Side-chain swaps in a minibinder against a C40 family peptidase

The starting design was a helical minibinder of 70 residues, modelled against a C40 family peptidase from an uncultured Bacteroides species. All structures and binding effects described here were predicted by computation and are not experimental results.

Target sequence: MRNDIRISEMKGCKETVKFFLAVLLAHSFVSCIGKRNIAHIDFNSLAKAGMKLGIEIAENDNHALFQEAAQWVGTPYKYGGNTKDGIDCSGLTCRIYERVYGIRLPRSSEQQYRTATHINTQKKSMKQGDLMFFRSSKSGNKCSHVGIYLKNKLFIHCSSSRGVIVERIDGVYWNDKWIGSSH

Starting binder sequence: MSEEFDKRLFELYNRIVRLKDPSDEIKKFQRNLEDIAEKGGNVTEKDEELLKRIEKRVEELEKEKKEKEQ

Predicted structure:
Amino acid sequence: MRNDIRISEMKGCKETVKFFLAVLLAHSFVSCIGKRNIAHIDFNSLAKAGMKLGIEIAENDNHALFQEAAQWVGTPYKYGGNTKDGIDCSGLTCRIYERVYGIRLPRSSEQQYRTATHINTQKKSMKQGDLMFFRSSKSGNKCSHVGIYLKNKLFIHCSSSRGVIVERIDGVYWNDKWIGSSH
Amino acid sequence: MSEEFDKRLFELYNRIVRLKDPSDEIKKFQRNLEDIAEKGGNVTEKDEELLKRIEKRVEELEKEKKEKEQ
């Protein structure tokens, strides 16, 4: 079972260890018994997240990702920052990945890019939560910026001039600077 | 009861996003819903009246969009 991270991302059913102990009956547990331990959906939190991100949130979306990302929107830019008082692009990805996935990323965008085990270069293949790597306008293939894919061609990142914002990848500025994505 | 109100607000927001309407009217609705969501359990009768007006207007816009897509 290599995908138990998704189960741990759902806070509903009182986060009991009993979900994991029922693995022996996993297929029948999910289909027959899982409804007794229905995950609680915090609609107020989801509504706030959707409004902050400008994204319609569906039941099968990564709720933990969108709720965490939304909390950072509007945080001002600060080189080397990693708090709500100021953050930079790779600091933002570090905070979100640690909170949502329990994964500690390298601190710089270049190291996040270099250490990625698989780089996807096709925009239509991006999945929610993918790291998105960008070059500067003058660098050919050197990563200088990073963000996180959400959905519908939208990603969250920390702009040096606008702070943490949600933007479209297919806009004029970012479309030609994207060099790949990874999860 | 509180959960039902939160779900209603969540669903109304999703309906607004689906309209893909860049008008100032819709932007104002989004701000209104944001303000109401921040109140949590302190929603007033004026907030409820506002929500009903937004719901009615959104329904009208949904019908107009559906007719144009026919």
């Amino acid at each position: 079972m290599r995908n138990d991270i998704r189960i741990s991302e759902m806070k509903g059913c009182k986060e009991t260890v009993k979900f994991f102990l029922a693995v022996l009956l996993a297929h029948s547990f999910v289909s027959c018994i899982g409804k007794r331990n229905i995950a609680h959906i915090d609609f107020n939190s989801l509504a706030k997240a959707g409004m902050k991100l400008g994204i319609e949130i569906a039941e099968n979306d990564n709720h933990a990702l969108f709720q965490e990302a939304a909390q950072w929107v509007g945080t001002p830019y600060k080189y080397g920052g990693n708090t709500k008082d100021g953050i930079d692009c790779s600091g933002l990805t570090c905070r979100i990945y640690e909170r949502v996935y329990g994964i500690r990323l390298p601190r710089s965008s270049e190291q996040q890019y270099r250490t990625a085990t698989h780089i996807n270069t096709q925009k239509k293949s991006m999945k929610q939560g993918d790291l998105m790597f960008f070059r500067s306008s003058k660098s050919g293939n050197k990563c200088s910026h990073v963000g996180i894919y959400l959905k519908n061609k939208l990603f969250i990142h920390c702009s040096s001039s606008r702070g943490v914002i949600v933007e479209r990848i297919d806009g004029v500025y970012w479309n030609d600077k994207w060099i790949g994505s990874s999860h | 009861m509180s959960e039902e109100f939160d779900k209603r607000l969540f669903e109304l927001y999703n309906r607004i996003v689906r309209l893909k309407d860049p008008s100032d009217e819709i932007k104002k609705f989004q701000r209104n819903l944001e303000d109401i969501a921040e109140k949590g359990g302190n929603v007033t009768e004026k907030d409820e009246e506002l929500l009903k007006r937004i719901e009615k207007r959104v329904e009208e816009l949904e019908k107009e969009k559906k007719e144009k897509e026919q």

Binder helix 1 lay along a short target helix and the loop after it. Its Glu3, Asp6 and Lys7 gathered around target Phe43, Phe10 sat in a hydrophobic patch, and Tyr13 rested on target Gly50 and Met51. Binder Asn14, Val17 and Arg18 met the loop at Glu56. From helix 2, Leu33 and Glu34 touched target Met51, while Ala37 reached Asn44 and Lys48. Each trial was compared with the reference, meaning the best design up to that point.

Trial 1. F10I scored below the reference. Binder Phe10 had packed against target Phe43, Leu46, Ala47 and Ile57, and with isoleucine the binder could not be placed reliably. The smaller, branched side chain probably could not cover this patch as a flat ring did.

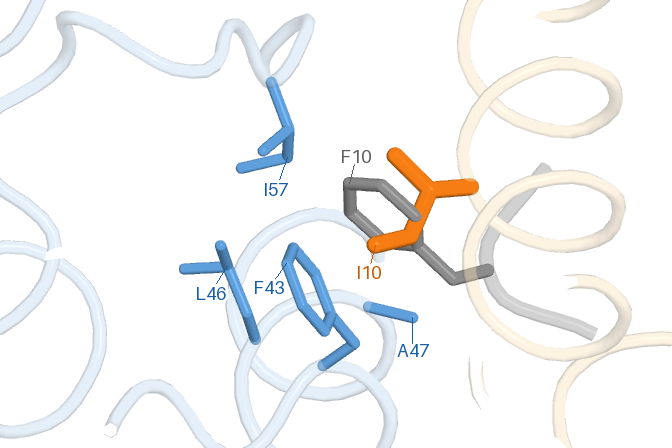
F10I beside target Phe43, Leu46, Ala47 and Ile57, with the old side chain in gray, the new one in orange and target residues in blue. Each close-up shows one of several predicted models, with close polar atoms joined by dashes; some don't hold up in repeat predictions, and the text doesn't count them.

Trial 2. D6Q+K7W+V17R+R18S scored far below the reference. Binder Asp6 and Lys7 had flanked target Phe43, Val17 had leaned on Glu56, and Arg18 had formed a salt bridge with that glutamate. The variant's position was uncertain. Serine could not have kept the salt bridge, but no single swap could be blamed.

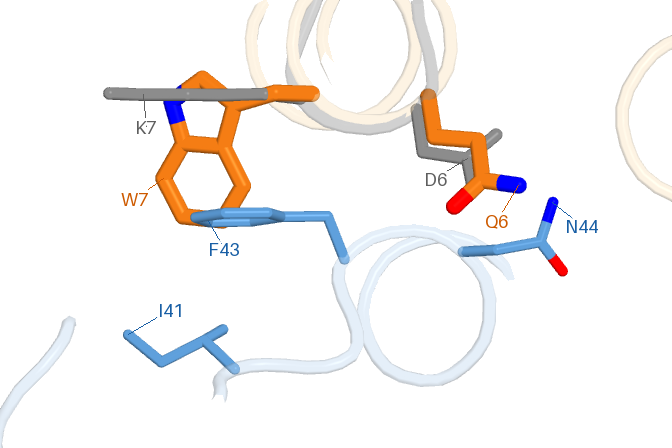
D6Q and K7W near target Ile41, Phe43 and Asn44, with the variant overlaid on the earlier pose.

Trial 3. With Y13F+E34Q+A37F+E38L, the design scored far below the reference and had no dependable binding mode. Binder Tyr13 had hydrogen-bonded to the backbone of target Gly50, and phenylalanine lacks a hydroxyl for that role. A ring replacing Ala37 may also have crowded target Asn44 and Lys48. These effects could not be separated from the other two swaps.

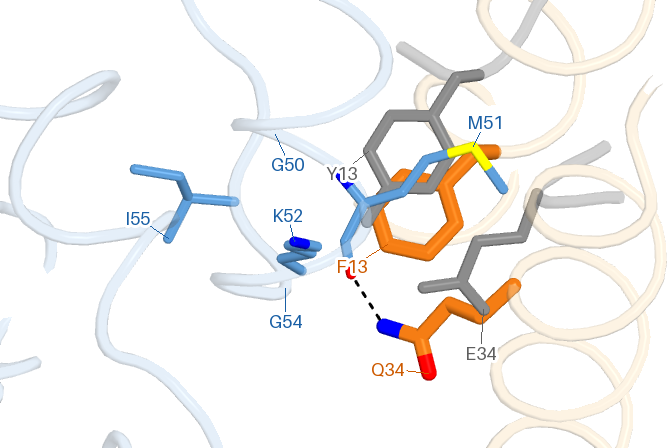
Y13F and E34Q with target Gly50, Met51, Lys52, Gly54 and Ile55.

Trial 4. E38R scored below the reference. Binder Glu38 had only grazed target Lys48, yet the arginine variant had no well-defined placement. A long, positive side chain may have been unwelcome beside that lysine.

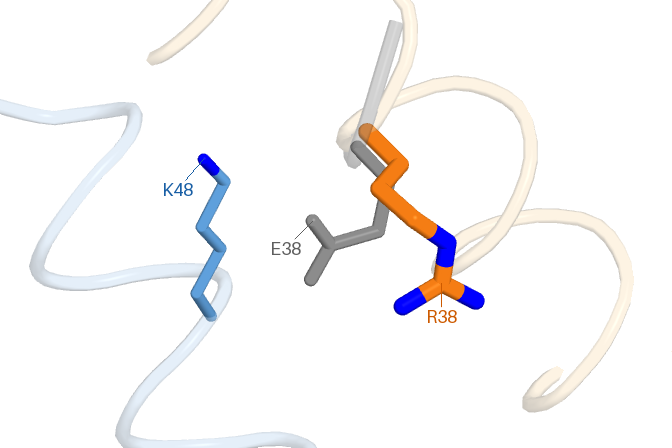
E38R near target Lys48, with the variant overlaid on the earlier pose.

Trial 5. The combination K7E+E34D+A37I+E38M scored far below the reference, and its orientation was unresolved. It reversed the charge of binder Lys7, beside target Phe43, and shortened Glu34, which had touched Met51. It also enlarged Ala37, whose backbone had hydrogen-bonded to target Asn44. Crowding there was again plausible but unproven.

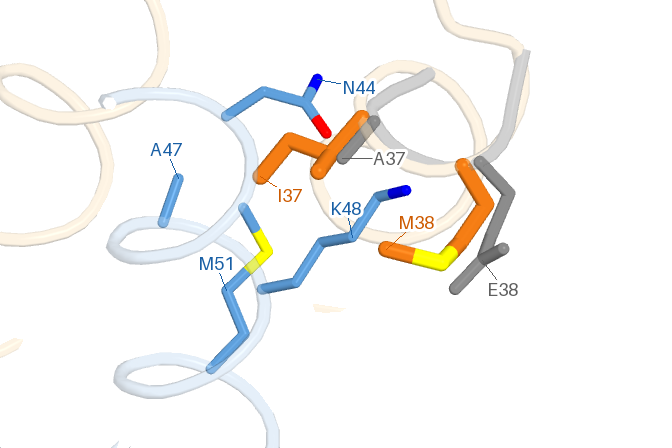
A37I and E38M near target Asn44, Ala47, Lys48 and Met51, with the variant overlaid on the earlier pose.

Trial 6. L33R scored below the reference. Binder Leu33 had lain against target Met51, whereas the variant could not be positioned with confidence. A long, charged side chain probably fitted poorly next to the nonpolar methionine.

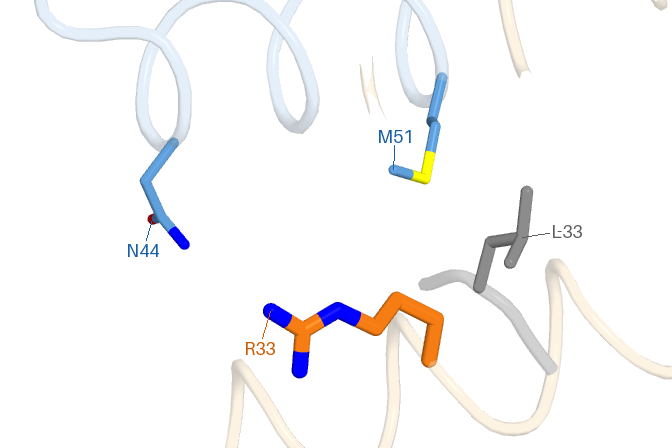
L33R near target Asn44 and Met51, with the variant overlaid on the earlier pose.

Trial 7. E38S scored about level with the reference and was not kept. Serine brushed target Lys48 just as glutamate had. The negative charge thus appeared dispensable, suggesting that trial 4 reflected the arrival of arginine more than the loss of glutamate.

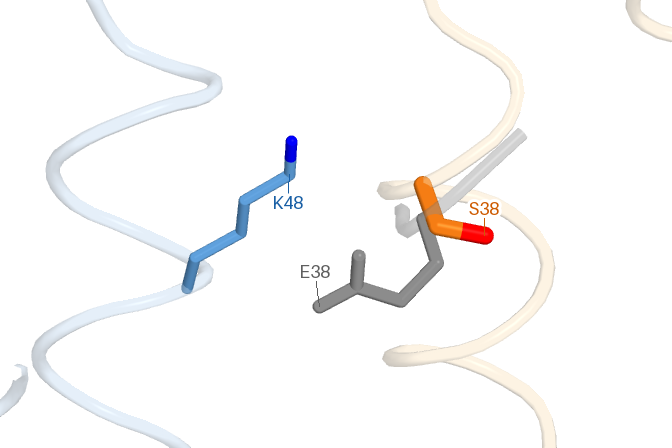
E38S beside target Lys48.

Trial 8. E34K scored far above the reference and replaced it. Binder Lys34 packed against target Met51, as Glu34 had, while neighbouring Leu33 slipped to a marginal touch. Lysine's long hydrocarbon stem can lie along a methionine, but the contacts did not explain so large a gain.

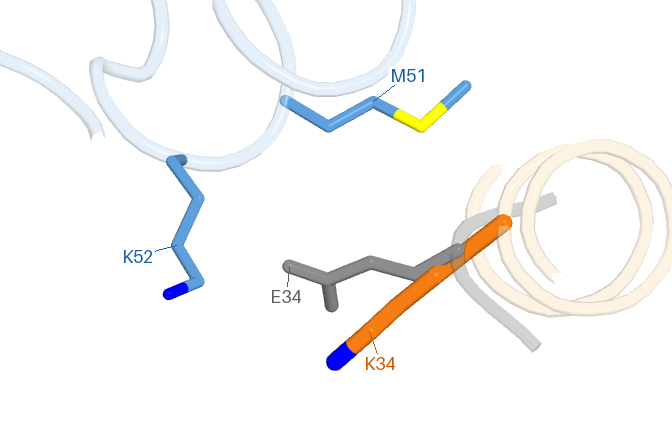
E34K with target Met51 and Lys52.

Trial 9. D6H+N14R+L33A+A37K scored far below the reference, leaving no trustworthy model of the complex. Binder Asp6 had contacted target Phe43 and Asn44, and Asn14 had hydrogen-bonded to the Ile57 backbone. Ala37 had sat against target Lys48 and Met51, where a lysine would add both bulk and a repelling charge. Any of these changes could have contributed.

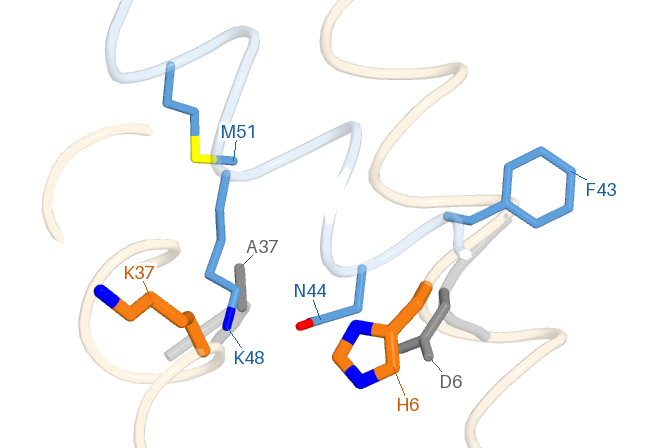
A37K and D6H near target Phe43, Asn44, Lys48 and Met51, with the variant overlaid on the earlier pose.

Trial 10. Y13W scored above the reference and was carried forward. Binder Trp13 kept tyrosine's hydrogen bond to the target Gly50 backbone and its packing on Gly50 and Met51. It added a hydrogen bond to the Ile55 backbone and contact with Gly54. Glycines leave the backbone exposed, which likely suited a broad ring bearing a hydrogen-bond donor. Elsewhere, binder Leu9 gained contact with target Met51 and Val17 with Ile55, while Ala37 lost its links to Asn44 and Lys48.

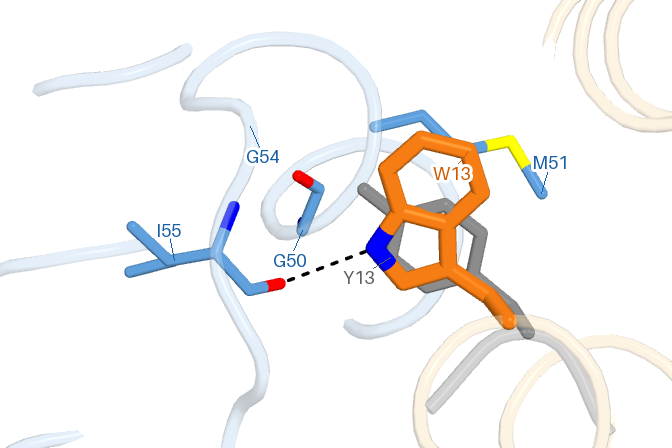
Y13W with target Gly50, Met51, Gly54 and Ile55.

Trial 11. K7R+F10W+Q30K+V43A scored above the reference, and all four swaps were retained. Binder Arg7 stayed against target Phe43 and added a salt bridge to Glu59. Trp10 covered target Phe43, Leu46 and Ala47 as phenylalanine had, extended to Ala58 and Glu59, and hydrogen-bonded to the Ile57 backbone. Binder Glu3 also regained contact with Phe43. Binder positions 30 and 43 had no persistent target contact before or after, so Arg7 and Trp10 were the likelier contributors, although neither was tested alone.

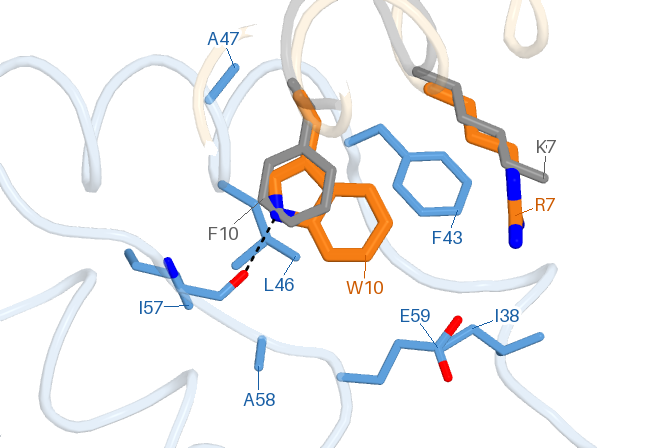
F10W and K7R with target Ile38, Phe43, Leu46, Ala47, Ile57, Ala58 and Glu59.

Trial 12. E3F scored far below the reference. Binder Glu3 had touched target Phe43, but a second aromatic ring there left the binder without a reliable placement. This exposed position near the start of the helix may have favored a flexible polar residue, though the old contact alone did not account for the drop.

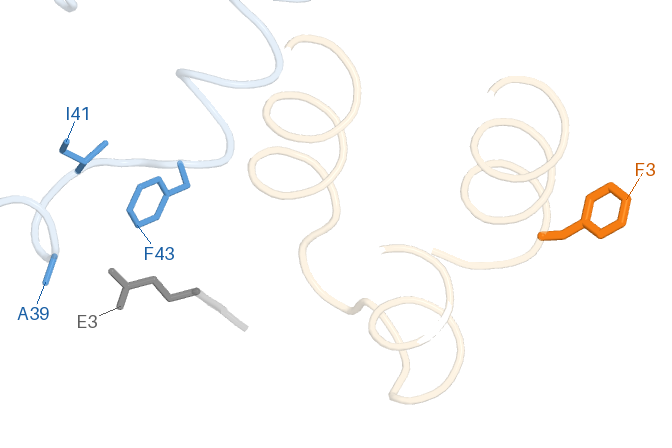
E3F near target Ala39, Ile41 and Phe43, with the variant overlaid on the earlier pose.

Trial 13. After L9A, the design scored far below the reference and its position became uncertain. Binder Leu9 had packed against target Met51 since trial 10. Alanine was probably too short to reach it, and may also have weakened the packing between the binder's own helices.

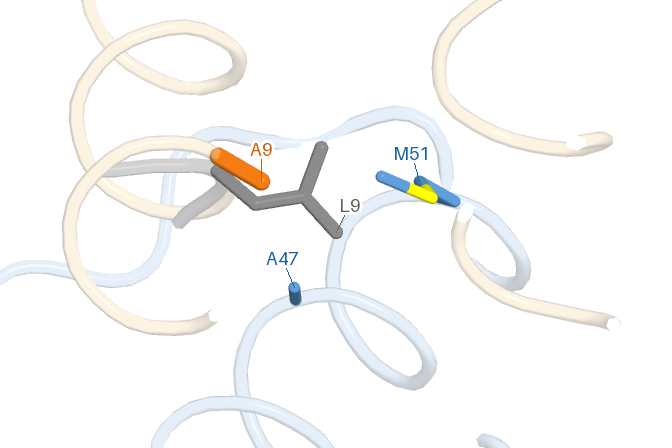
L9A near target Ala47 and Met51, with the variant overlaid on the earlier pose.

Trial 14. E3I+W13F+N14V+V17K scored far below the reference, with no clear binding mode. Binder Trp13 and Asn14 had hydrogen-bonded to the target backbone at Gly50, Ile55 and Ile57, which phenylalanine and valine side chains cannot do. The swaps also altered Glu3, beside target Phe43, and Val17, against Ile55 and Glu56, so the cause was not isolated.

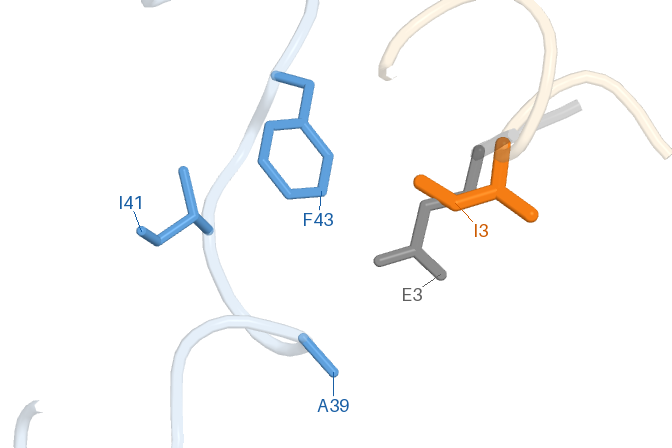
E3I near target Ala39, Ile41 and Phe43, with the variant overlaid on the earlier pose.

Trial 15. L33A scored about the same as the reference and was not adopted. Both side chains made only glancing contact with target Met51, and binder Ala37 recovered its backbone hydrogen bond to Asn44. With Lys34 present, leucine's bulk appeared unnecessary, which suggested that the other swaps drove the decline in trial 9.

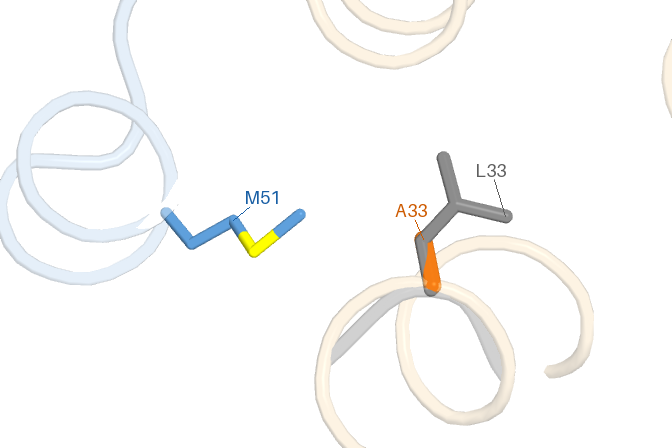
L33A beside target Met51.

Trial 16. K46E scored on a par with the reference, which stayed in place. Binder position 46, in helix 3, had no lasting target contact as either residue, consistent with a charge reversal making little difference.

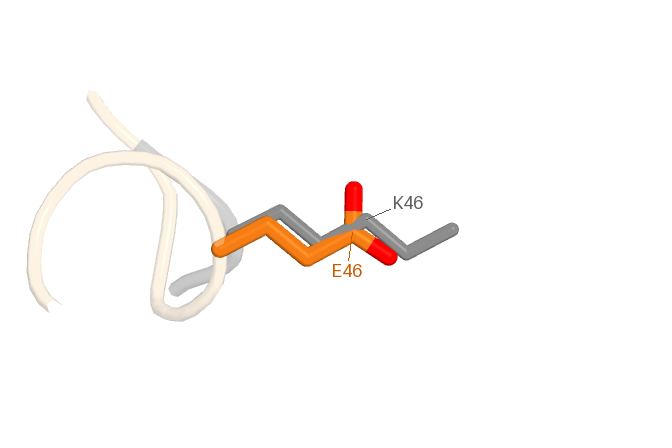
K46E, with no target residue close enough to be drawn.

The best design was that of trial 11, carrying K7R+F10W+Y13W+Q30K+E34K+V43A. It scored far above the starting design, and its interface was predicted with confidence.

Final binder sequence: MSEEFDRRLWELWNRIVRLKDPSDEIKKFKRNLKDIAEKGGNATEKDEELLKRIEKRVEELEKEKKEKEQ

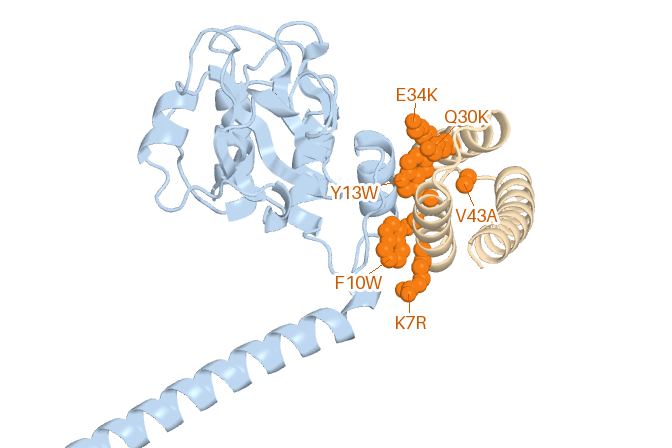
The final complex, with the target in pale blue, the binder in pale orange and side chains that differ from the start as orange spheres.

Against this target, the predictions favored an interface carried by binder helix 1, with large aromatic residues that also donate hydrogen bonds. Trp10 covered the patch around target Phe43, Leu46 and Ala47 and bonded to the Ile57 backbone, while Trp13 lay over Gly50 and Met51 and bonded to the Gly50 and Ile55 backbones. Target Met51 was best served by binder Leu9 and Lys34, with a small Ala37 alongside. On the loop, binder Asn14 supplied another backbone hydrogen bond, Val17 gave nonpolar packing, and Arg7 and Arg18 paired with target Glu59 and Glu56. Polar Glu3 and Asp6 bordered target Phe43.

The predictions disfavored isoleucine at binder position 10, alanine at 9, phenylalanine at 3, and arginine at 33 or 38. Enlarging Ala37 or removing the hydrogen-bonding groups at 13 and 14 also appeared unfavorable, though only in combined swaps. Alanine at 33, serine at 38 and glutamate at 46 were tolerated without predicted benefit.